Researcher: The target is a HEAT repeat domain-containing protein from Chitinophagaceae: MKTHQELFNDLKQKSFSLKIEAIKQLEAVALSEPEIIVAHYPELFELLRSDKPKLKWGVTILISMTVQLAPETVFEQLGLLAEVADGESVIARDHYVKILAYLSAFSNYKETCIPLLLDEVLKSPLNQLPSYAETAAKAIEKEDAQQLSAIITARLPEISDWPPKTKRLEKVLKTLKIK

The starting nanobody, numbered sequentially along its chain, is: QVQLQESGGGLVMTGGSLRLSCAVSGRSFNHYFIAWFRQAPGKEREFVSGMYGIVGRTYSADSVKDRFTISRDKTKNTVYLQMNSLKPEDTAVYYCAATRGGWVGQIQLAEPYDYWGQGTQVTVSS

Predicted starting complex, target first:
């Protein structure tokens, strides 16, 4: 098995396949030793500027798994994470939403992150809408519940052909009324 | 609290261009949705274009989306409105405004905006 240093050295190589394999192995490092991932954040954030979509969403996963150790650093880089999420990768968008929801728990960041999270629900692809609505509902407080409810209600007609997704959104609406 | 100062207005011929600036001071614009509104004589204030300070997403009214571009410079804490192909109906006082809670469904309404500049006059003549 490659050492942590060997994996980060592979990220510096020109070979795309070496970089992708290193990212996959670093997911295990993010689970067991997340501080190692955070120690290399400057290199990882720079890789988000790559023109290679698989590399960008792979790095977004690593950041999402480790945000709890460096919430201020991740908050300062939200612009770059949003650019990656606005690409065609559903995986990158899913993890950007998780990062927003996590940061919304902090008083320093929630005023900025909650509007961005609600925007992600508003613009969500249809397949992801129930998941993003559920994630947002857990993250917001009472005063934002009416806004999230309005967004979900406006989008319900878009998924009326999919009863399971409709039921998930209706359940979210019920939980928002109780808040 | 945040303070907003517009500049760049003036008189321009039809088909011309202007660039408006909104200098934000007091706090980083990363915490705000920054928008341009305009008000012609006898009309209500109307949304022109806006963006989140921290992310590069922008929104523009349909009437200007092909001609006006909003942008930002994080190092100067400043938001810009590039206005091209100007028409006499663009004549108005242009205001910069900021809100902390810029939800897409409400960003075009004036009421959520807590902070406003003094406005800058744009006059488009034939």
């Amino acid at each position: 098995m490659k050492t942590h240093q060997e994996l980060f050295n592979d990220l510096k190589q020109k070979s795309f396949s070496l970089k992708i394999e290193a990212i996959k192995q670093l997911e295990a490092v993010a689970l067991s030793e997340p501080e190692i991932i955070v120690a290399h954040y400057p290199e990882l954030f720079e890789l988000l500027r790559s023109d290679k979509p698989k590399l960008k969403w792979g790095v977004t996963i690593l950041i999402s798994m480790t945000v709890q150790l460096a919430p201020e650093t991740v908050f300062e880089q939200l612009g770059l994470l949003a650019e990656v999420a606005d690409g065609e990768s559903v995986i990158a968008r899913d993890h950007y939403v998780k990062i927003l929801a996590y940061l919304s728990a902090f008083s320093n960041y929630k005023e900025t992150c909650i509007p961005l999270l609600l925007d992600e629900v508003l613009k969500s692809p249809l397949n992801q809408l129930p998941s993003y609505a559920e994630t947002a509902a857990k993250a917001i407080e009472k005063e934002d519940a009416q806004q999230l409810s309005a967004i979900i209600t406006a989008r319900l007609p878009e998924i009326s052909d999919w009863p399971p997704k409709t039921k998930r959104l209706e359940k979210v609406l019920k939980t928002l009324k109780i808040k | 609290q945040v303070q907003l100062q517009e500049s760049g207005g003036g008189l321009v011929m039809t088909g011309g261009s202007l660039r408006l600036s909104c200098a934000v001071s007091g706090r980083s614009f990363n915490h705000y949705f920054i928008a341009w509104f305009r008000q012609a004589p006898g009309k209500e204030r109307e949304f022109v274009s806006g963006m989140y300070g921290i992310v590069g997403r922008t929104y523009s009214a349909d009437s200007v989306k092909d001609r006006f571009t909003i942008s930002r410079d994080k190092t100067k804490n400043t938001v810009y409105l590039q206005m091209n192909s100007l028409k006499p109906e663009d004549t108005a006082v242009y205001y910069c405004a900021a809100t902390r809670g810029g939800w897409v469904g409400q960003i075009q309404l004036a009421e959520p905006y807590d902070y406003w500049g003094q406005g800058t006059q744009v006059t488009v003549s034939s």

Modeller: Every structure and binding outcome here is a prediction from a modelled interface, not a measurement.

Researcher: The binder's N30, in CDR1, only grazes target T112. What does N30→L do to binding?

Modeller: Predicted binding is about the same, so the starting design stays. Leucine also just grazes T112, though binder Y52 now meets target D119. Position 30 seems too peripheral for a hydrophobic side chain to help.

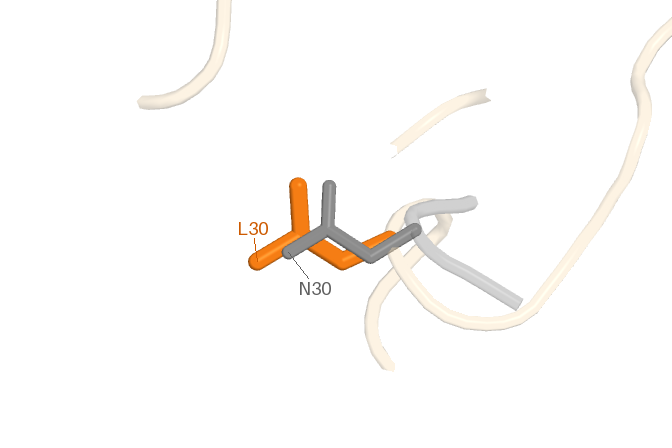
N30→L, with the old side chain gray and the new one orange; target residues, blue in close-ups, are too distant to appear here. Each close-up shows one of several predicted models, with close polar atoms joined by dashes; the text goes by what most predictions agree on, which may be fewer bonds.

Researcher: In CDR2, Y52 rests on target L116, while G105 in CDR3 has no steady contact. Does Y52→F/G105→L damage the interface?

Modeller: No, it likely benefits binding, and both swaps are kept. F52 lies against target P115, L116 and D119, and L105 reaches L122, A150 and I151. Target Q147 loses binder W103 but hydrogen-bonds to the V104 backbone. Leucine plausibly covers an unused hydrophobic patch, though this candidate cannot divide the credit.

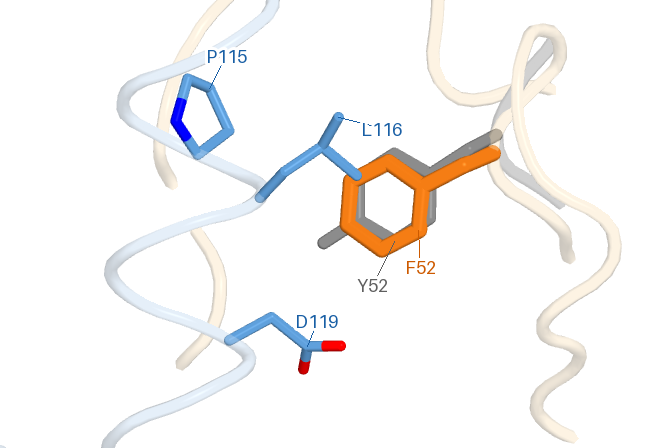
Y52→F beside target P115, L116 and D119.

Researcher: Besides that backbone bond, binder V104 contacts target P115, D119 and L122, next to F52's patch. Does F52→N/V104→P bind more tightly than the best design so far?

Modeller: No, far less tightly by prediction, so it is dropped. No reliable pose emerges. Asparagine gives up the aromatic surface and proline restricts the loop, but I cannot assign the loss to either.

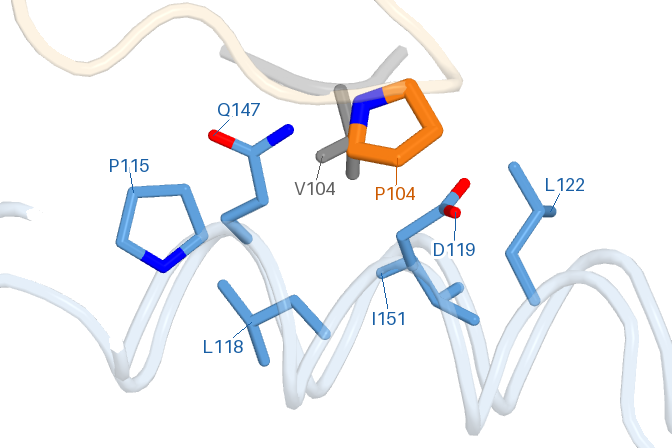
V104→P with target P115, L118, D119, L122 and Q147.

Researcher: In CDR2, R57 forms salt bridges with target D86, D119 and E120, near the like-charged R93. In CDR3, G102's backbone hydrogen-bonds to target Q147. Summarise the effect of R57→Y/G102→D.

Modeller: Greatly reduced predicted binding, and neither swap is kept. The pose is again uncertain. Tyrosine cannot form salt bridges, and aspartate adds negative charge facing an acidic surface, so either could contribute.

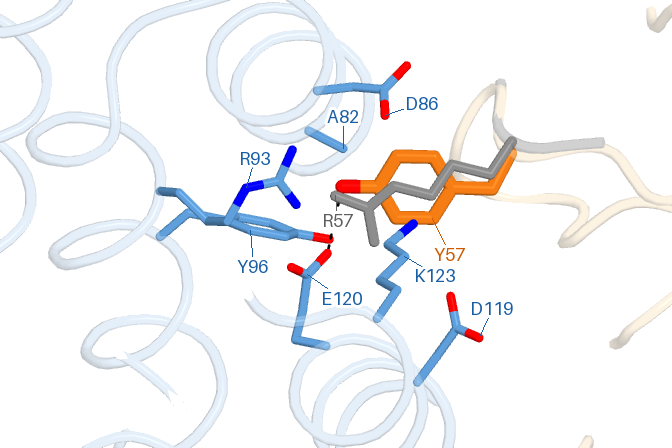
R57→Y among target D86, R93, D119 and E120.

Researcher: H31 in CDR1 just brushes target T112. Does H31→Y/R57→S, which also replaces the salt-bridging arginine, harm the interface?

Modeller: No, binding likely holds, though the best design so far is unchanged. Y31 brushes target T112 and S57 scarcely reaches K123, while binder R100 and W103 gain packing on target E111 and Q147. The salt bridges appear dispensable here, perhaps because burying charge near R93 has a cost, or because the new packing compensates.

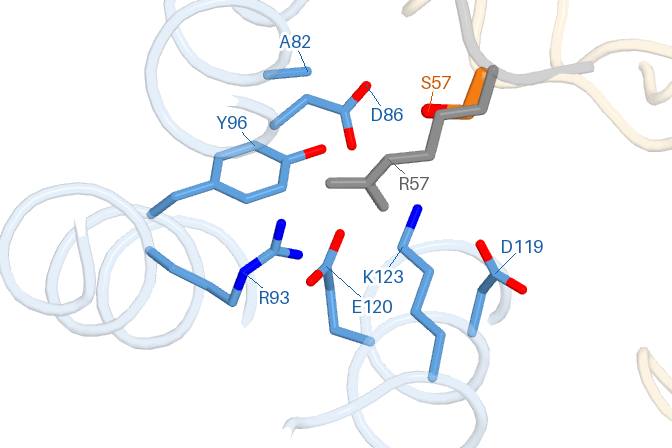
R57→S among target D86, R93, D119, E120 and K123.

Researcher: Binder L105 sits against target L122, A150 and I151. Does L105→A bind more tightly?

Modeller: No, it is predicted to bind less tightly, so leucine stays. Alanine loses that patch and merely skims target Q147. As a lone swap, this is good evidence that position 105 needs hydrophobic reach.

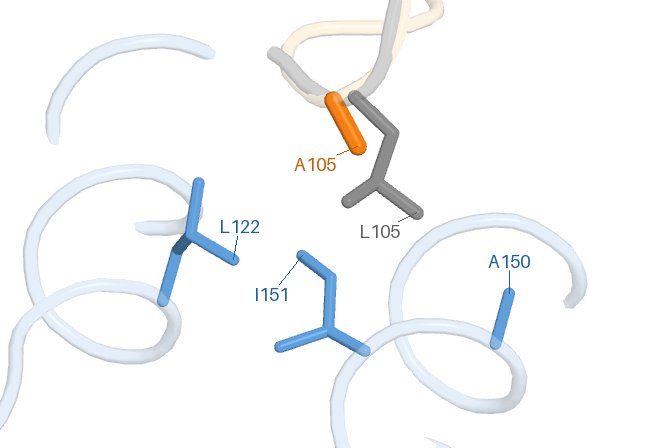
L105→A facing target L122, A150 and I151.

Researcher: Binder G102 and V104 both bond to target Q147 through their backbones, and V104 touches P115, D119 and L122. What follows from G102→S/V104→K?

Modeller: Reduced binding in the model, so both are discarded. S102 still hydrogen-bonds to Q147, but K104 trades valine's contacts for target I151. A long, charged side chain probably suits this largely nonpolar spot poorly, although serine may share the blame.

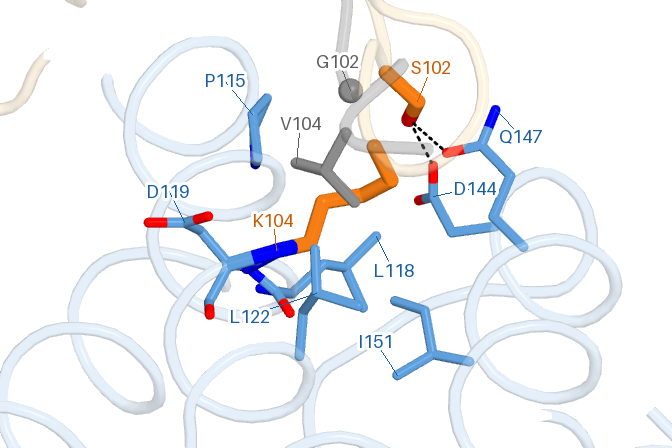
G102→S/V104→K with target P115, D119, L122, Q147 and I151.

Researcher: Binder F52 covers target P115, L116 and D119, and G102 has its bond to Q147. Would F52→N/G102→I damage the interface?

Modeller: Yes, binding likely suffers, and the candidate is set aside. N52 hardly reaches L116, and I102 only brushes P115. Binder Y59 loses its hydrogen bond to target D119, and the backbone bonds to Q147 go too, despite extra packing by binder R100 and W103. Losing the ring, the flexible glycine or both may unsettle the fit.

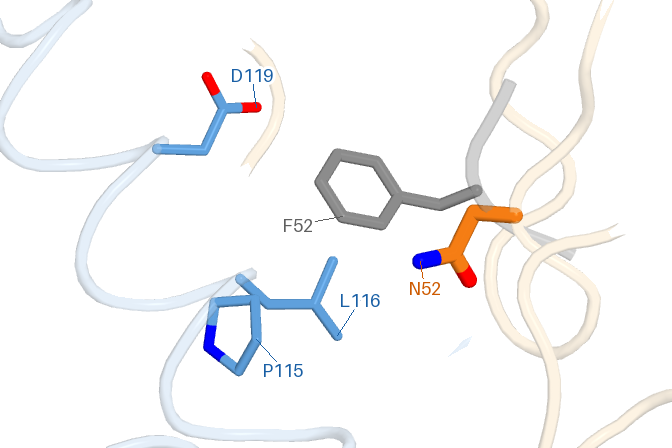
F52→N beside target P115, L116 and D119.

Researcher: F52→R/Q108→S replaces that same ring and a CDR3 glutamine with no lasting target contact. Is binding tighter?

Modeller: No, it is expected to be weaker, so neither carries forward. R52 keeps the ring's partners and forms a salt bridge with target D119, but binder R57 loses its own bridge there, and V104 loses its bond to target Q147. The arginines may simply compete for one carboxylate.

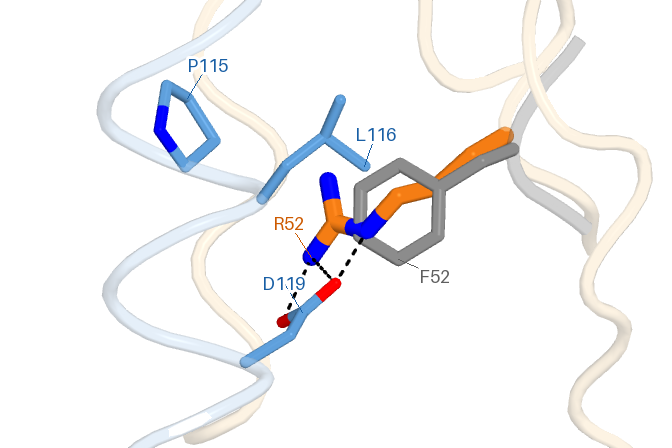
F52→R beside target P115, L116 and D119.

Researcher: In CDR3, W103 now only skims target Q147, while V104 contacts P115, D119, L122 and Q147. Sum up W103→Y/V104→P.

Modeller: Enhanced predicted binding, making this the best design so far. Y103 nestles against target L118, D144 and Q147 and hydrogen-bonds to D144, while P104 rests on L118 and D119. Tyrosine's slimmer ring and hydroxyl seem to suit this mixed surface, and proline may hold it in place. Proline also appeared in a much weaker candidate, so its companion swap evidently matters.

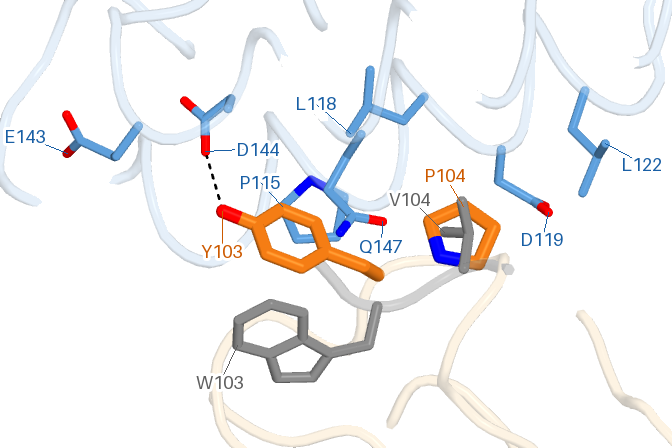
W103→Y/V104→P with target L118, D119, D144 and Q147.

Researcher: Binder P104 lies on target L118 and D119, and Q106 in the same loop grazes Q147. Does P104→F/Q106→N hurt the interface?

Modeller: Yes, binding likely suffers badly, and both are rejected. F104 shifts to target L122, N106 makes no stable contact, and binder Y103 loses its hydrogen bond to target D144. My inference is that a bulky residue at 104 displaces the loop, which would also fit the lysine result.

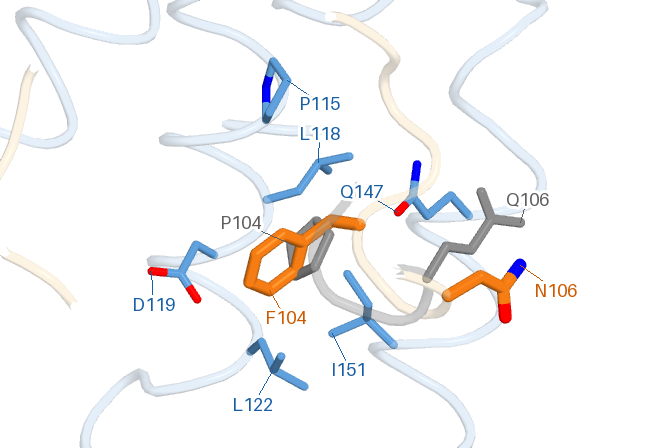
P104→F/Q106→N with target L118, D119, L122 and Q147.

Researcher: G101 in CDR3 makes only glancing contact with target E111 and P115. Does G101→I bind more tightly than the best design so far?

Modeller: Yes, more tightly by prediction, and it is kept. I101 packs against E111, while binder R100 stops packing there and I54 leaves target T112. The branched side chain may cover the glutamate's nonpolar stem or stiffen the loop; the contacts alone don't settle why the trade pays.

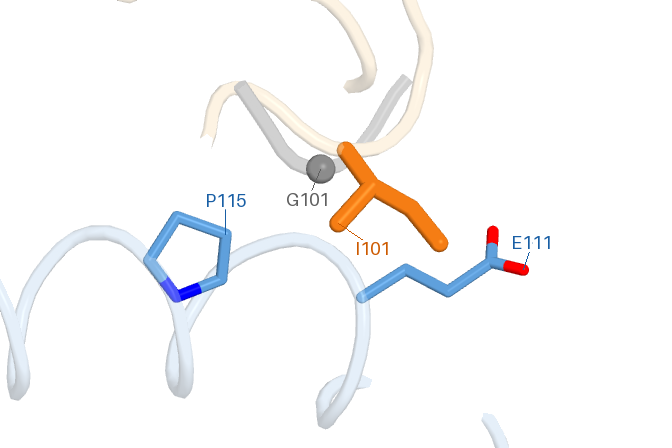
G101→I next to target E111 and P115.

Researcher: Binder I101 leans on target E111, and Y103 engages L118, D144 and Q147. What is the consequence of I101→G/Y103→L?

Modeller: Sharply reduced computed binding, so neither is adopted. G101 just brushes target P115, and L103 touches P115 and Q147 but lacks the L118 contact and D144 bond. New packing elsewhere does not compensate. This undoes a helpful swap, and losing tyrosine probably adds to the cost.

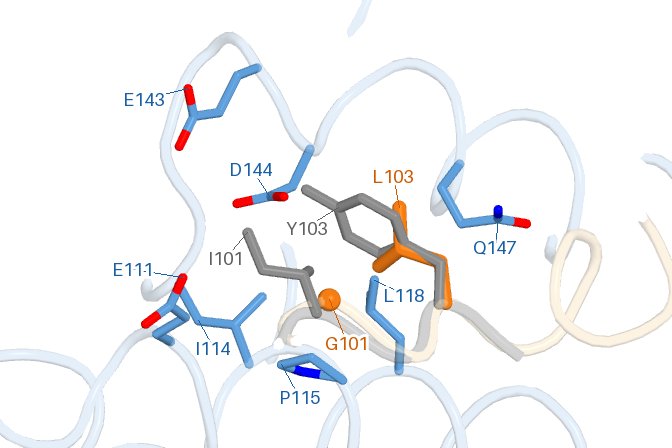
I101→G/Y103→L with target E111, P115, L118, D144 and Q147.

Researcher: Binder R57 bridges to target D86, D119 and E120, and I101 touches E111. Can you tell me whether R57→K/I101→E damages the interface?

Modeller: Yes, binding likely suffers greatly, and the candidate is dropped. K57 retains the bridges to D86 and E120, while E101 puts a negative charge beside target E111. Since serine was tolerated at 57, repulsion and lost packing at 101 are the likelier cause.

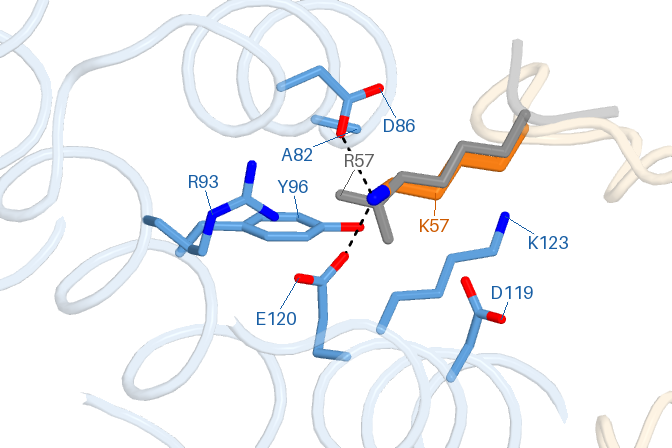
R57→K among target D86, R93, D119 and E120.

Researcher: Y59 in CDR2 hydrogen-bonds to target D119 and lies against it and K123. Does Y59→L/I101→L, which also changes the residue on target E111, tighten binding?

Modeller: No, modelled binding is weaker, so nothing changes. L101 still meets E111, but L59 has no steady partner, and binder R57 loses its bridges to target D86 and E120. Tyrosine may both anchor D119 and position the arginine, though a cost from L101 cannot be excluded.

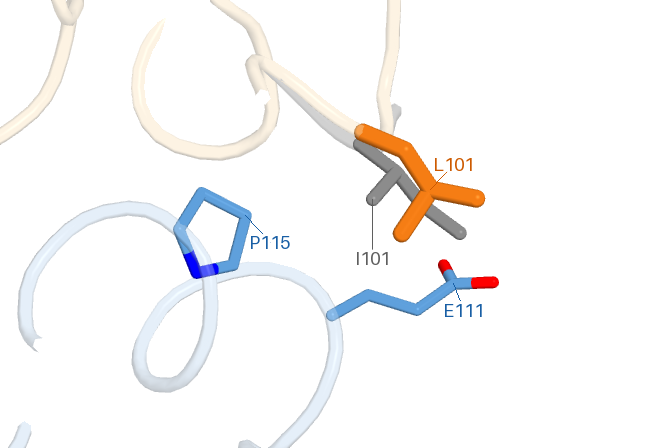
I101→L next to target E111 and P115.

Researcher: With binder I101 on target E111 and Y103 on L118, D144 and Q147, how does I101→L/Y103→V affect binding?

Modeller: Predicted binding is much reduced, and both are discarded. There is no dependable pose to inspect. Valine lacks tyrosine's reach and hydroxyl, a plausible cause, but leucine at 101 was in the previous weaker candidate too.

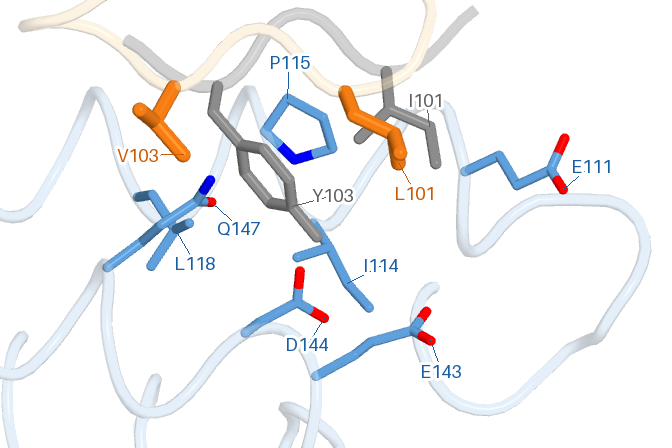
I101→L/Y103→V with target E111, L118, D144 and Q147.

Researcher: Binder F52 now rests on target P115 and L116, and Y103 keeps those same partners. Does F52→M/Y103→G harm the interface?

Modeller: Yes, binding likely suffers severely, so neither is kept. The model cannot place this binder confidently. Removing an aromatic ring from each of CDR2 and CDR3 probably strips away packing, and glycine may also loosen the loop.

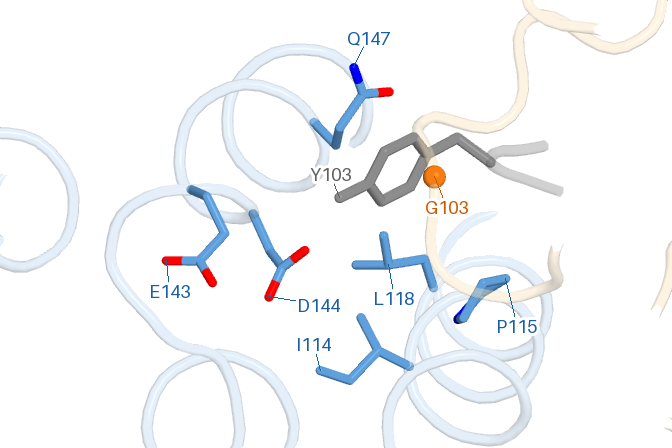
Y103→G laid onto the earlier design's pose, with target L118, D144 and Q147.

Researcher: Which design is best overall?

Modeller: The one carrying Y52→F/G101→I/W103→Y/V104→P/G105→L. It has a confidently modelled interface and is predicted to bind far better than the start: QVQLQESGGGLVMTGGSLRLSCAVSGRSFNHYFIAWFRQAPGKEREFVSGMFGIVGRTYSADSVKDRFTISRDKTKNTVYLQMNSLKPEDTAVYYCAATRIGYPLQIQLAEPYDYWGQGTQVTVSS

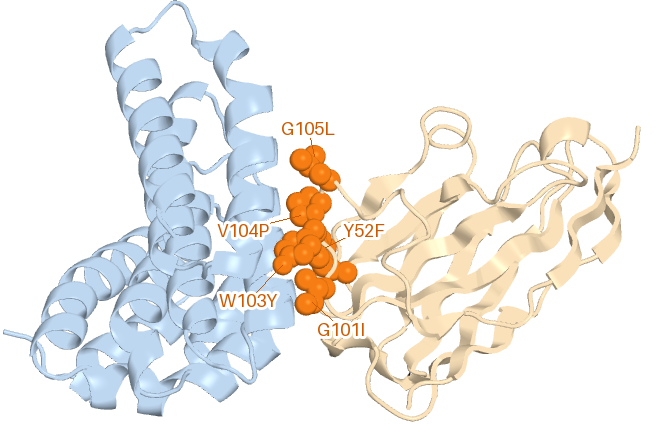
The final complex, with the target pale blue, the binder pale orange and side chains that differ from the start as orange spheres.

Researcher: What does this target want from a binder?

Modeller: The predictions favor covering its helices with CDR2 and CDR3. In CDR3, they favor isoleucine at 101 against target E111 and leucine at 105 on L122, A150 and I151, both supported by single swaps. Paired swaps point to tyrosine at 103, bonding to target D144, and a compact residue such as proline at 104.

In CDR2, they favor phenylalanine at 52 on target P115 and L116, and tyrosine at 59 on D119 and K123. Binder I54 and V55, never varied, cover the nonpolar patch around target L78. Binder R57 pairs with the target's acidic cluster but appears replaceable.

The predictions argue against acidic residues at 101 and 102, nonaromatic replacements at 52, 59 and 103, long or bulky side chains at 104, and shortening the leucine at 105.